# Nanobody mutations against adenosylcobinamide kinase

The target is bacterial adenosylcobinamide kinase: MGFVFVTGGARSGKSELAVRLGRESGSAVTFIATATAGDAEMEERIRGHRSGRPEHWSTVDAPLALLPAIAAVSTHDFLIVDCLTLWVSNLLESGQSAGEIRALAEGTADELARRRGVVVTNEVGLGIVPANELARTFRDVLGAVNSTFAARAERSLLMVAGRTVELKQA

The starting nanobody, numbered sequentially, is: EVQLVESGGGQVETGGSLRLSCQASGSTSGINAMAWFRQRPGKEREFVATIMIRTGFATYGSSVKGRFTISRDNAKSTVYLQMNSLKPEDTAVYYCYAHRKTRQSWGQGTQVTVSS

Predicted complex (target, then binder):
Amino acid sequence: MGFVFVTGGARSGKSELAVRLGRESGSAVTFIATATAGDAEMEERIRGHRSGRPEHWSTVDAPLALLPAIAAVSTHDFLIVDCLTLWVSNLLESGQSAGEIRALAEGTADELARRRGVVVTNEVGLGIVPANELARTFRDVLGAVNSTFAARAERSLLMVAGRTVELKQA
Amino acid sequence: EVQLVESGGGQVETGGSLRLSCQASGSTSGINAMAWFRQRPGKEREFVATIMIRTGFATYGSSVKGRFTISRDNAKSTVYLQMNSLKPEDTAVYYCYAHRKTRQSWGQGTQVTVSS
């Protein structure tokens, strides 16, 4: 058992890769969405543009409660978690502390490592350091969360322009 | 290190109500989330509800949404599951779950039996 950690920039093909891995898994697939689409997230019927994923897949909306959502899924399912980026953003916006977010990420990654699946995130820290403090906090927290998930993943992939590079432990 | 003791199980008629309690003891200050799972005979353990301890954020399984309510009393290190409109399908052993950092803790379970 184990999961694939997929990171990269915006529009790099990460979500398409995750959907492909789900289709190829030979298992029932559960898609765990962390997006808070604001009003749109409350409109389940408007989710018809869910990035081309098959409609028969289970979808779990867990903008904050990601760990329990993963724990609730059958161990026979292939899990798609899309994405850690928004999950961390949501937790910060809800007033969750950086330390608590890191602890949630540790528990969530441990739970996911006992399953088959893929988790999607954004790479941060390769660009210019942001000018405002909130953006710097987000960058630092997500970077730590990404490292936590990557450390527990069976494989880690960096996506650039629809291409992959496999990352190895240093 | 965290001990979970479930209570409140028993037998109840269809349409009835029960309230489960799960009291946490030991190193409770680090609990981030608690949850209820249940296991029906011959089936794998399944999710019922969870709550983020710091914020009170709660999540429910689809089969119990609207009928069950998870709540917390942080002063007593206790979470509750209020189960209303019970159905025979709710018959199961209900397990308390707590996640503290990277450790998961399970209670020993409490039987809930819903008669026709």
């Amino acid at each position: 058992m184990g999961f694939v950690f997929v990171t990269g920039g915006a529009r790099s093909g990460k979500s398409e890769l995750a959907v492909r891995l789900g289709r190829e898994s030979g298992s029932a697939v559960t898609f765990i969405a962390t997006a808070t689409a604001g009003d749109a997230e409350m409109e389940e019927r408007i989710r018809g543009h869910r990035s081309g994923r098959p409609e028969h897949w289970s979808t779990v909306d867990a903008p904050l409660a990601l760990l329990p959502a993963i724990a609730a899924v059958s161990t026979h399912d292939f899990l798609i978690v899309d994405c850690l980026t928004l999950w961390v953003s949501n937790l910060l916006e809800s007033g969750q502390s950086a330390g608590e977010i890191r602890a949630l990420a540790e528990g969530t990654a441990d739970e996911l490592a006992r399953r088959r699946g893929v988790v999607v995130t954004n790479e941060v820290g390769l660009g210019i350091v942001p000018a405002n403090e909130l953006a710097r906090t987000f960058r630092d927290v997500l970077g730590a969360v990404n490292s936590t998930f990557a450390a527990r993943a069976e494989r880690s992939l960096l996506m650039v322009a629809g291409r992959t590079v496999e990352l190895k432990q240093a | 290190e965290v001990q979970l003791v479930e209570s409140g199980g028993g037998q109840v008629e269809t349409g009835g109500s029960l309230r489960l309690s799960c009291q946490a003891s030991g190193s409770t200050s680090g609990i981030n989330a608690m949850a209820w799972f249940r296991q029906r005979p011959g089936k794998e353990r399944e999710f019922v509800a969870t709550i983020m301890i710091r914020t009170g954020f709660a999540t429910y399984g689809s089969s119990v949404k609207g009928r069950f309510t998870i709540s917390r009393d942080n002063a007593k290190s206790t979470v509750y599951l209020q189960m209303n409109s019970l159905k025979p399908e709710d018959t199961a052993v209900y397990y308390c779950y707590a996640h503290r950092k990277t450790r998961q803790s399970w209670g020993q379970g409490t039987q809930v039996t819903v008669s026709s």

Every structure and binding outcome here is computed, and none is measured.

1. What does Ala33Lys/Tyr97Phe do to the starting binder, whose CDR1 and CDR3 have no reliably placed contacts? The result is a plain predicted loss. The variant has no dependable pose either, so contacts cannot explain it, and the start remains the working design.

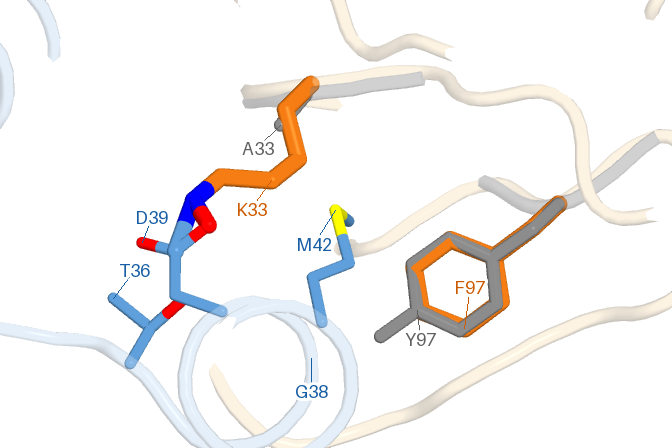
Ala33Lys/Tyr97Phe near target Thr36, Asp39 and Met42, with the old binder laid onto the new pose, old side chains gray, new ones orange and target residues blue. Only one of the repeated predictions is pictured each time, with dashes for its possible hydrogen bonds; some don't hold up in repeat predictions, and the text doesn't count them.

2. What about Phe57Val, which shrinks a CDR2 residue with no established partner? The prediction is essentially unchanged. The binder's position stays uncertain, and the mutation is set aside.

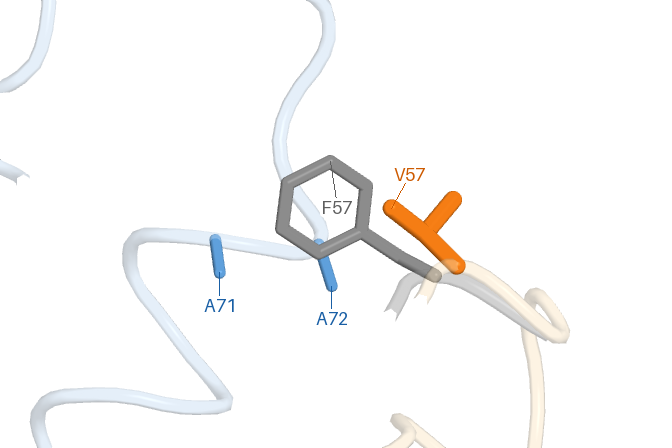
Phe57Val near target Ala71 and Ala72, with the old binder laid onto the new pose.

3. How does Ala33Ile/Arg54Lys/Thr55Ser fare, again at binder positions without known contacts? Predicted binding stays about level. No trustworthy pose emerges, and the start is retained.

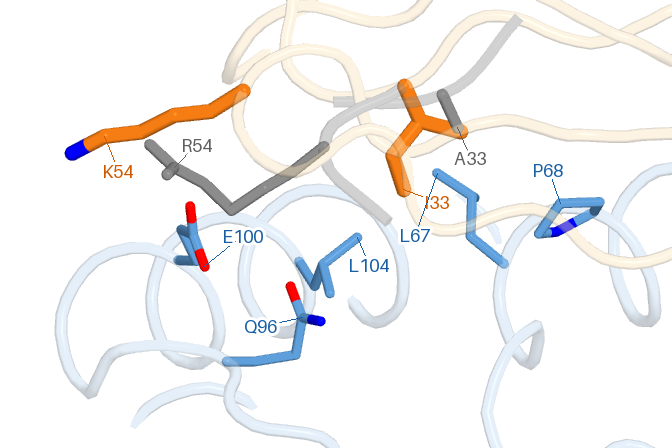
Ala33Ile and Arg54Lys with target Leu67, Pro68, Gln96, Glu100 and Leu104.

4. What happens with Asn32Ile/Phe57Val/His99Phe, one mutation in each CDR of the unplaced binder? A large predicted gain makes this the working design. Binder Ile32 rests against target Glu100 and Leu104, Val57 against Ser94, and Phe99 against Leu67, Ala103, Leu104 and Gly107. Phe57Val did little alone, so nonpolar side chains meeting this largely hydrophobic helical surface at 32 and 99 probably matter, although their shares cannot be separated here.

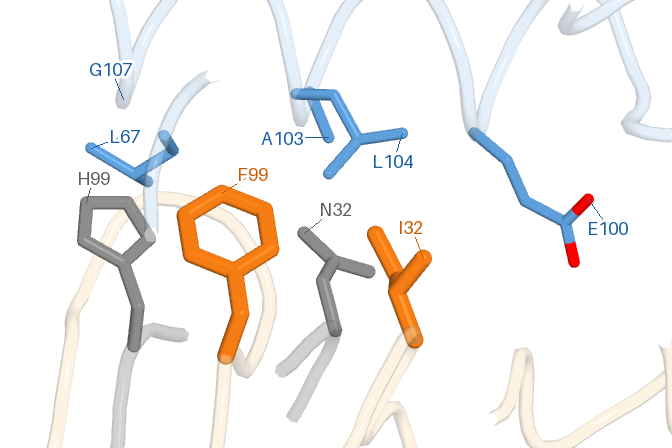
His99Phe and Asn32Ile with target Leu67, Glu100, Ala103, Leu104 and Gly107.

5. Binder Tyr97 touches target Pro68, and Phe99 covers the patch around target Leu104. What follows from Tyr97Arg/Phe99Tyr? The predicted loss is large, and the pose becomes unreliable. A charge or an added hydroxyl may be costly to bury here, and either mutation could be responsible.

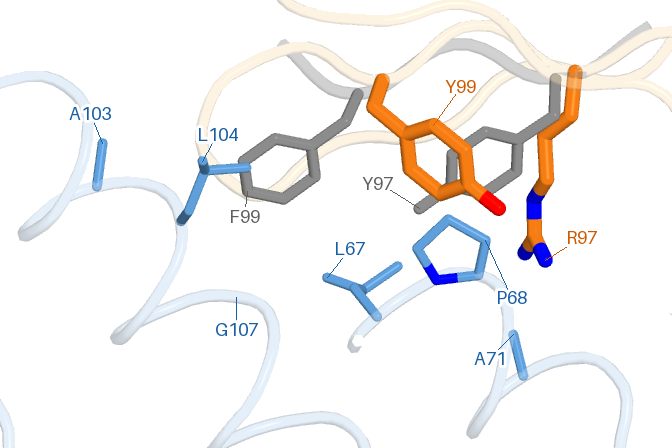
Phe99Tyr and Tyr97Arg with target Leu67, Pro68, Ala71 and Leu104.

6. What does Arg54Leu/Thr55Ser do, given that binder Arg54 forms a salt bridge with target Glu100 and a hydrogen bond to the Gly95 backbone, while Thr55 hydrogen-bonds to Gln96? It gives a plain predicted loss. The pose shifts, and neither new residue keeps a lasting contact. Leucine cannot supply arginine's charge or hydrogen bonds, which may be part of the cost.

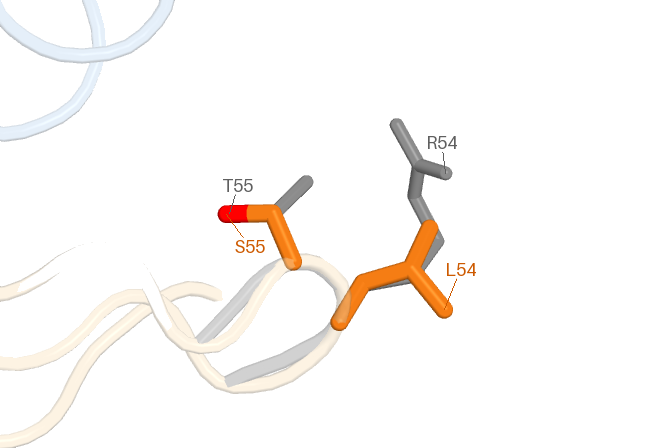
Arg54Leu/Thr55Ser, with the old binder laid onto the new pose and no target residue near enough to draw.

7. Beyond Phe99's patch, binder Lys101 grazes target Ala103, and Gln104 touches Leu67 and hydrogen-bonds to Glu111. How does Phe99Leu/Lys101Arg/Gln104Arg compare? Predicted binding suffers a large loss, and no credible pose remains. Leucine may cover the patch less fully than a ring, though the arginines confound that reading.

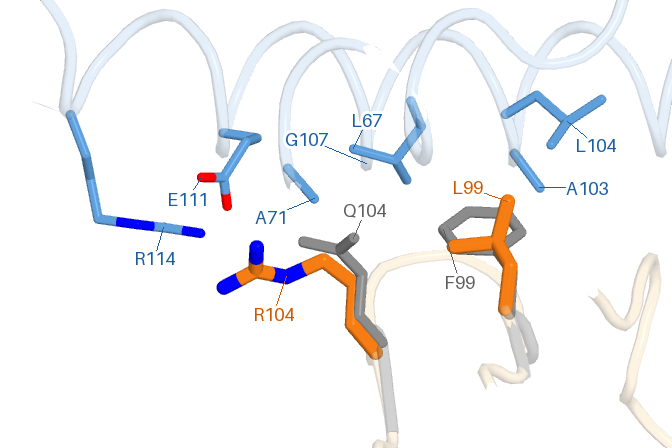
Phe99Leu and Gln104Arg laid onto the earlier pose, near target Leu67, Leu104, Glu111 and Arg114.

8. What comes of Met52Gln/Phe99His, changing the binder's methionine against target Gln96 along with the ring on the hydrophobic patch? A large predicted loss follows. Binder Gln52 keeps Gln96 and hydrogen-bonds to Ser94, while His99 bonds to the Ala103 backbone and touches Leu104 but no longer Leu67 or Gly107. Binder Tyr97 reaches Leu67, and Thr59 leaves Leu64. The new hydrogen bonds apparently do not repay the lost nonpolar contact.

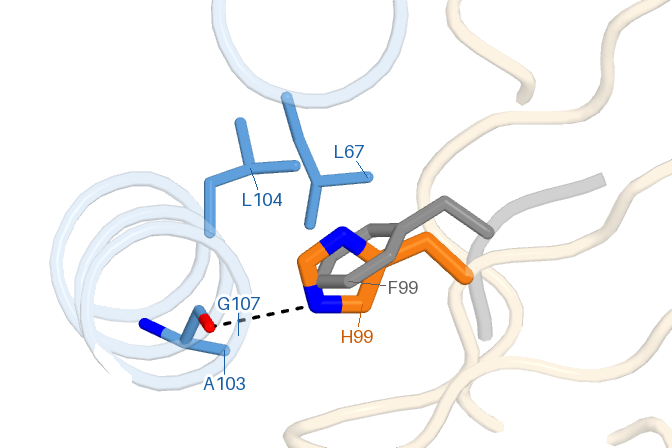
Phe99His with target Leu67, Ala103, Leu104 and Gly107.

9. Binder Ile32 lies against target Glu100 and Leu104. What is the effect of Ile32Thr alone? It brings a large predicted loss. Thr32 retains only Leu104. Threonine is branched like isoleucine but smaller and more polar, so this position seems to need the extra hydrocarbon.

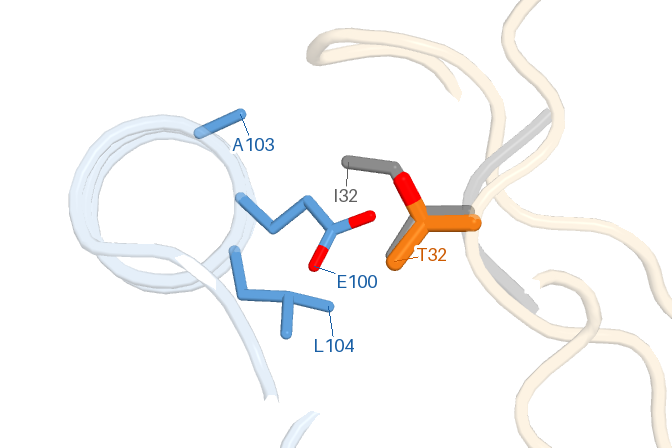
Ile32Thr with target Glu100, Ala103 and Leu104.

10. And Ile32His/Val57Gln/Phe99Asp, at the binder residues meeting target Glu100, Ser94 and the Leu104 patch? The model predicts a large loss and cannot place the binder securely. Polar groups, especially aspartate's charge, would plausibly give up water here for little in return.

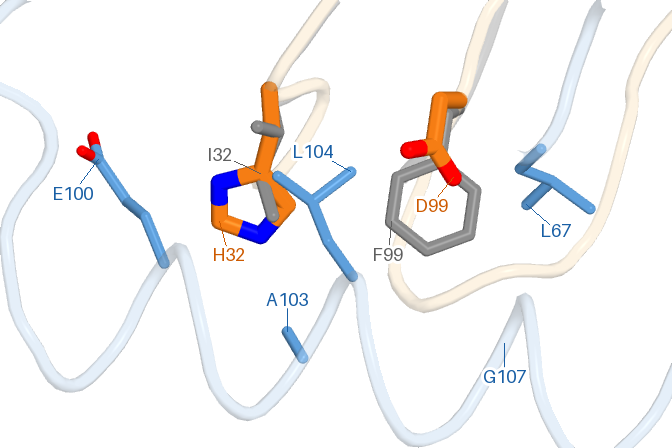
Phe99Asp and Ile32His laid onto the earlier pose, near target Leu67, Glu100 and Leu104.

11. How does the binder respond to Thr55Phe/Tyr97Phe, where Thr55 hydrogen-bonds to target Gln96 and Tyr97 touches Pro68? There is a plain predicted loss. In an altered pose, binder Phe55 has no stable partner and Phe97 meets target Leu104. Both mutations remove a hydroxyl, and the missing bond to Gln96 may contribute.

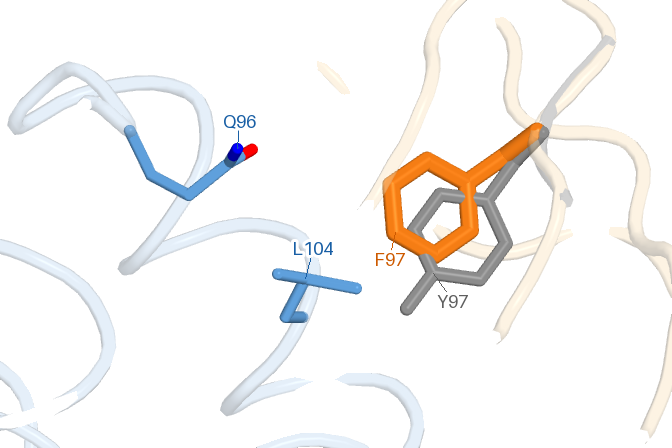
Tyr97Phe near target Gln96 and Leu104, with the old binder laid onto the new pose.

12. What does Phe99Met do by itself, where the binder's ring spans target Leu67, Ala103, Leu104 and Gly107? The outcome is a large predicted loss, with no dependable pose. Methionine is hydrophobic but flexible, which suggests that shape matters too. Glycine and alanine leave a shallow spot on a helix that a flat ring can cover.

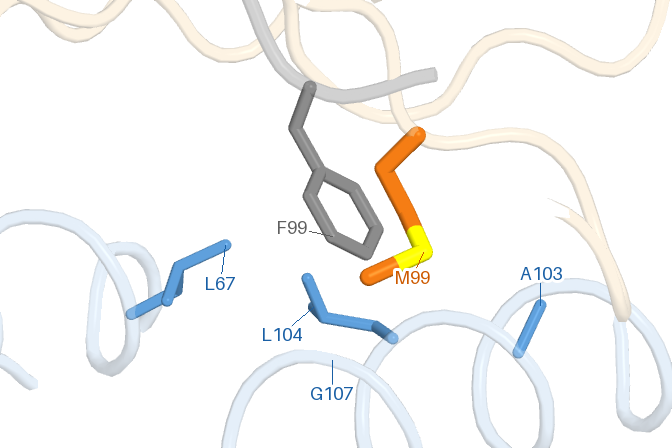
Phe99Met with target Leu67, Ala103, Leu104 and Gly107.

13. Binder Val57 touches target Ser94, Phe99 the hydrophobic patch, and Thr102 Glu106. Where does Val57Ile/Phe99Ala/Thr102Ala lead? It leads to a large predicted loss and an uncertain pose. Removing the ring could suffice to explain this, so little is learned about the other positions.

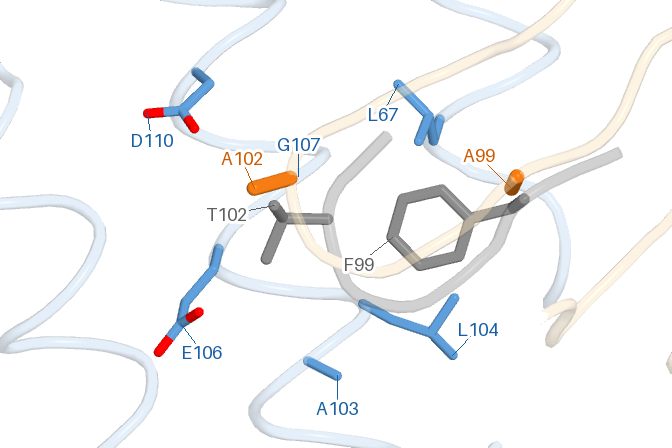
Phe99Ala and Thr102Ala with target Leu67, Leu104, Glu106 and Gly107.

14. What of Met52Thr/Thr59Tyr/Phe99Tyr, at the binder's contacts with target Gln96, Leu64 and the Leu104 patch? The predicted loss is again large, and the placement doubtful. Both Tyr99 variants fare poorly, hinting that the hydroxyl is unwelcome, but neither tests it alone.

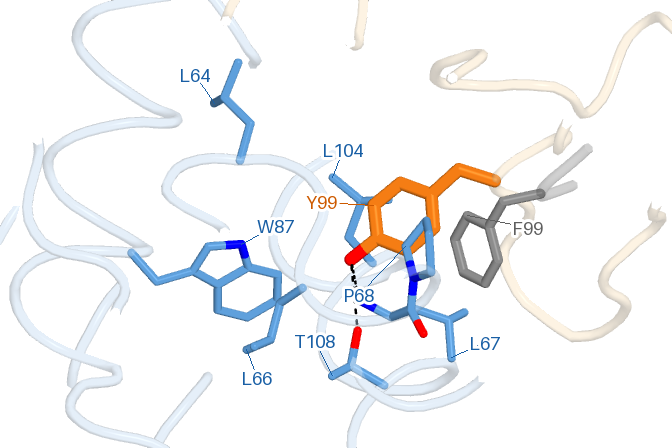
Phe99Tyr with target Leu64, Leu67, Pro68, Trp87 and Leu104.

15. How does Thr59Tyr/Phe99Leu/Thr102Gln perform, replacing binder residues that meet target Leu64, the Leu104 patch and Glu106? It produces a large predicted loss without a reliable pose. Leucine once more seems a poor substitute for the ring, although enlarging either threonine could also hurt.

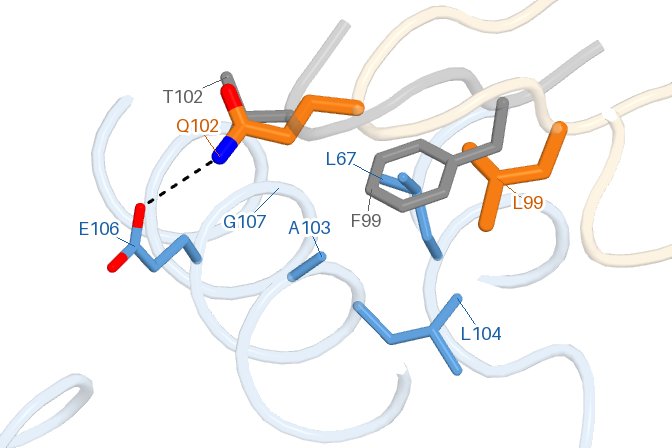
Phe99Leu and Thr102Gln with target Leu67, Ala103, Leu104 and Glu106.

16. Binder Met52 leans on target Gln96. What does Met52Phe change? A plain predicted gain makes it the new working design. Phe52 keeps Gln96 and also reaches target Leu64 and Leu91. The broader ring probably covers hydrophobic surface that methionine leaves open, consistent with the losses in variants carrying glutamine or threonine here.

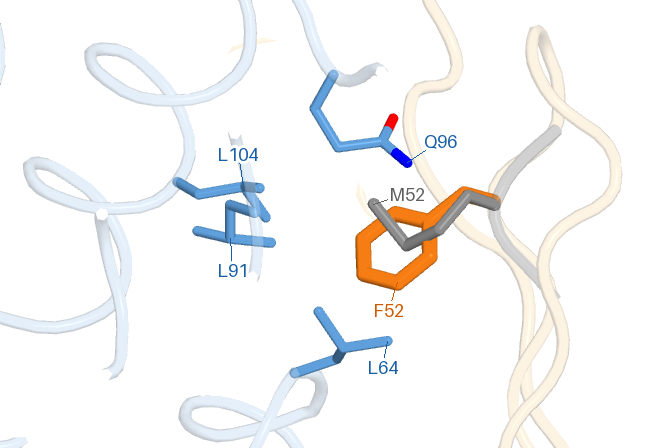
Met52Phe with target Leu64, Leu91, Gln96 and Leu104.

17. What results from Ala33Ile/Lys101Arg, when binder Ala33 has no persistent contact and Lys101 only brushes target Ala103? The pair yields a plain predicted gain and is carried forward. Ile33 meets target Pro68, while Arg101 still just skims Ala103. Binder Phe37 and Trp106 gain contact with Ala71, and Thr55 settles against Gln96. Isoleucine filling a gap is a plausible cause, though it is not isolated, and it brought no gain amid the other mutations of trial 3.

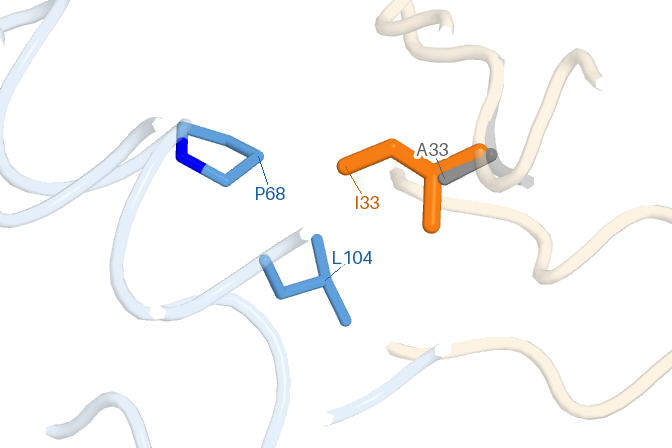
Ala33Ile with target Pro68 and Leu104.

18. Binder Thr50 touches target Ala65, Tyr97 now grazes Leu67 and Pro68, and Arg101 skims Ala103. What does Thr50Asp/Tyr97Pro/Arg101Lys do? It registers a plain predicted loss and is dropped. Lys101 forms a salt bridge with target Glu106, but Asp50 only brushes Ala65 and Pro68, and Pro97 has no regular partner. Binder Ile33 and Phe99 pick up contacts, while Phe47 loses Pro68, Thr59 loses Leu64 and Phe99 loses Ala103. A charge beside nonpolar residues, or proline in a strand, may outweigh the salt bridge.

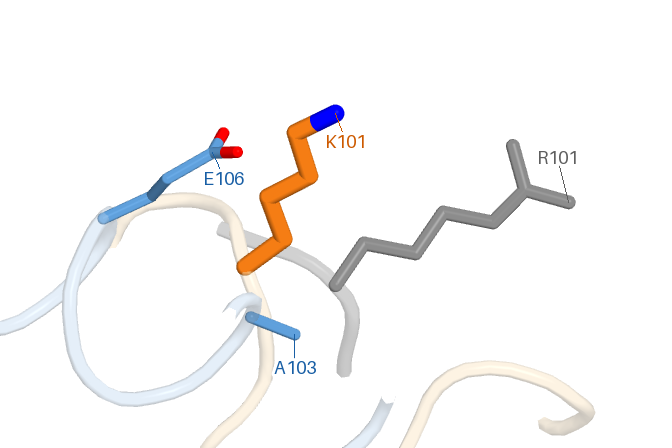
Arg101Lys with target Ala103 and Glu106.

The best design overall comes from trial 17 and carries Asn32Ile/Ala33Ile/Met52Phe/Phe57Val/His99Phe/Lys101Arg, with a confidently modelled interface and a large predicted gain over the start: EVQLVESGGGQVETGGSLRLSCQASGSTSGIIIMAWFRQRPGKEREFVATIFIRTGVATYGSSVKGRFTISRDNAKSTVYLQMNSLKPEDTAVYYCYAFRRTRQSWGQGTQVTVSS

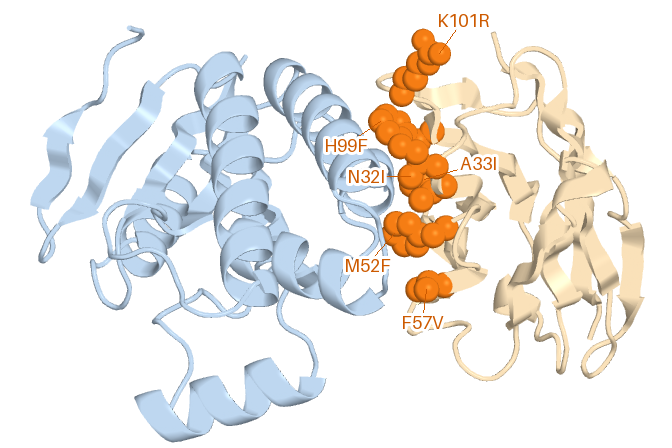
The final complex, with the target pale blue, the binder pale orange and side chains that differ from the start as orange spheres.

The predictions favor well-shaped nonpolar side chains against this target's helical face. Single mutations support binder Phe99 over target Leu67, Ala103, Leu104 and Gly107, Ile32 against Glu100 and Leu104, and Phe52 against Leu64, Leu91 and Gln96. With less certainty, they favor Ile33 at target Pro68, where binder framework residues Phe37 and Phe47 also rest. At the polar edge, they favor keeping binder Arg54 for target Glu100 and Gly95, and Thr55 for Gln96. They argue against replacing Phe99, putting smaller or polar residues at binder positions 32 and 52, or trading hydrophobic coverage for an extra hydrogen bond or salt bridge.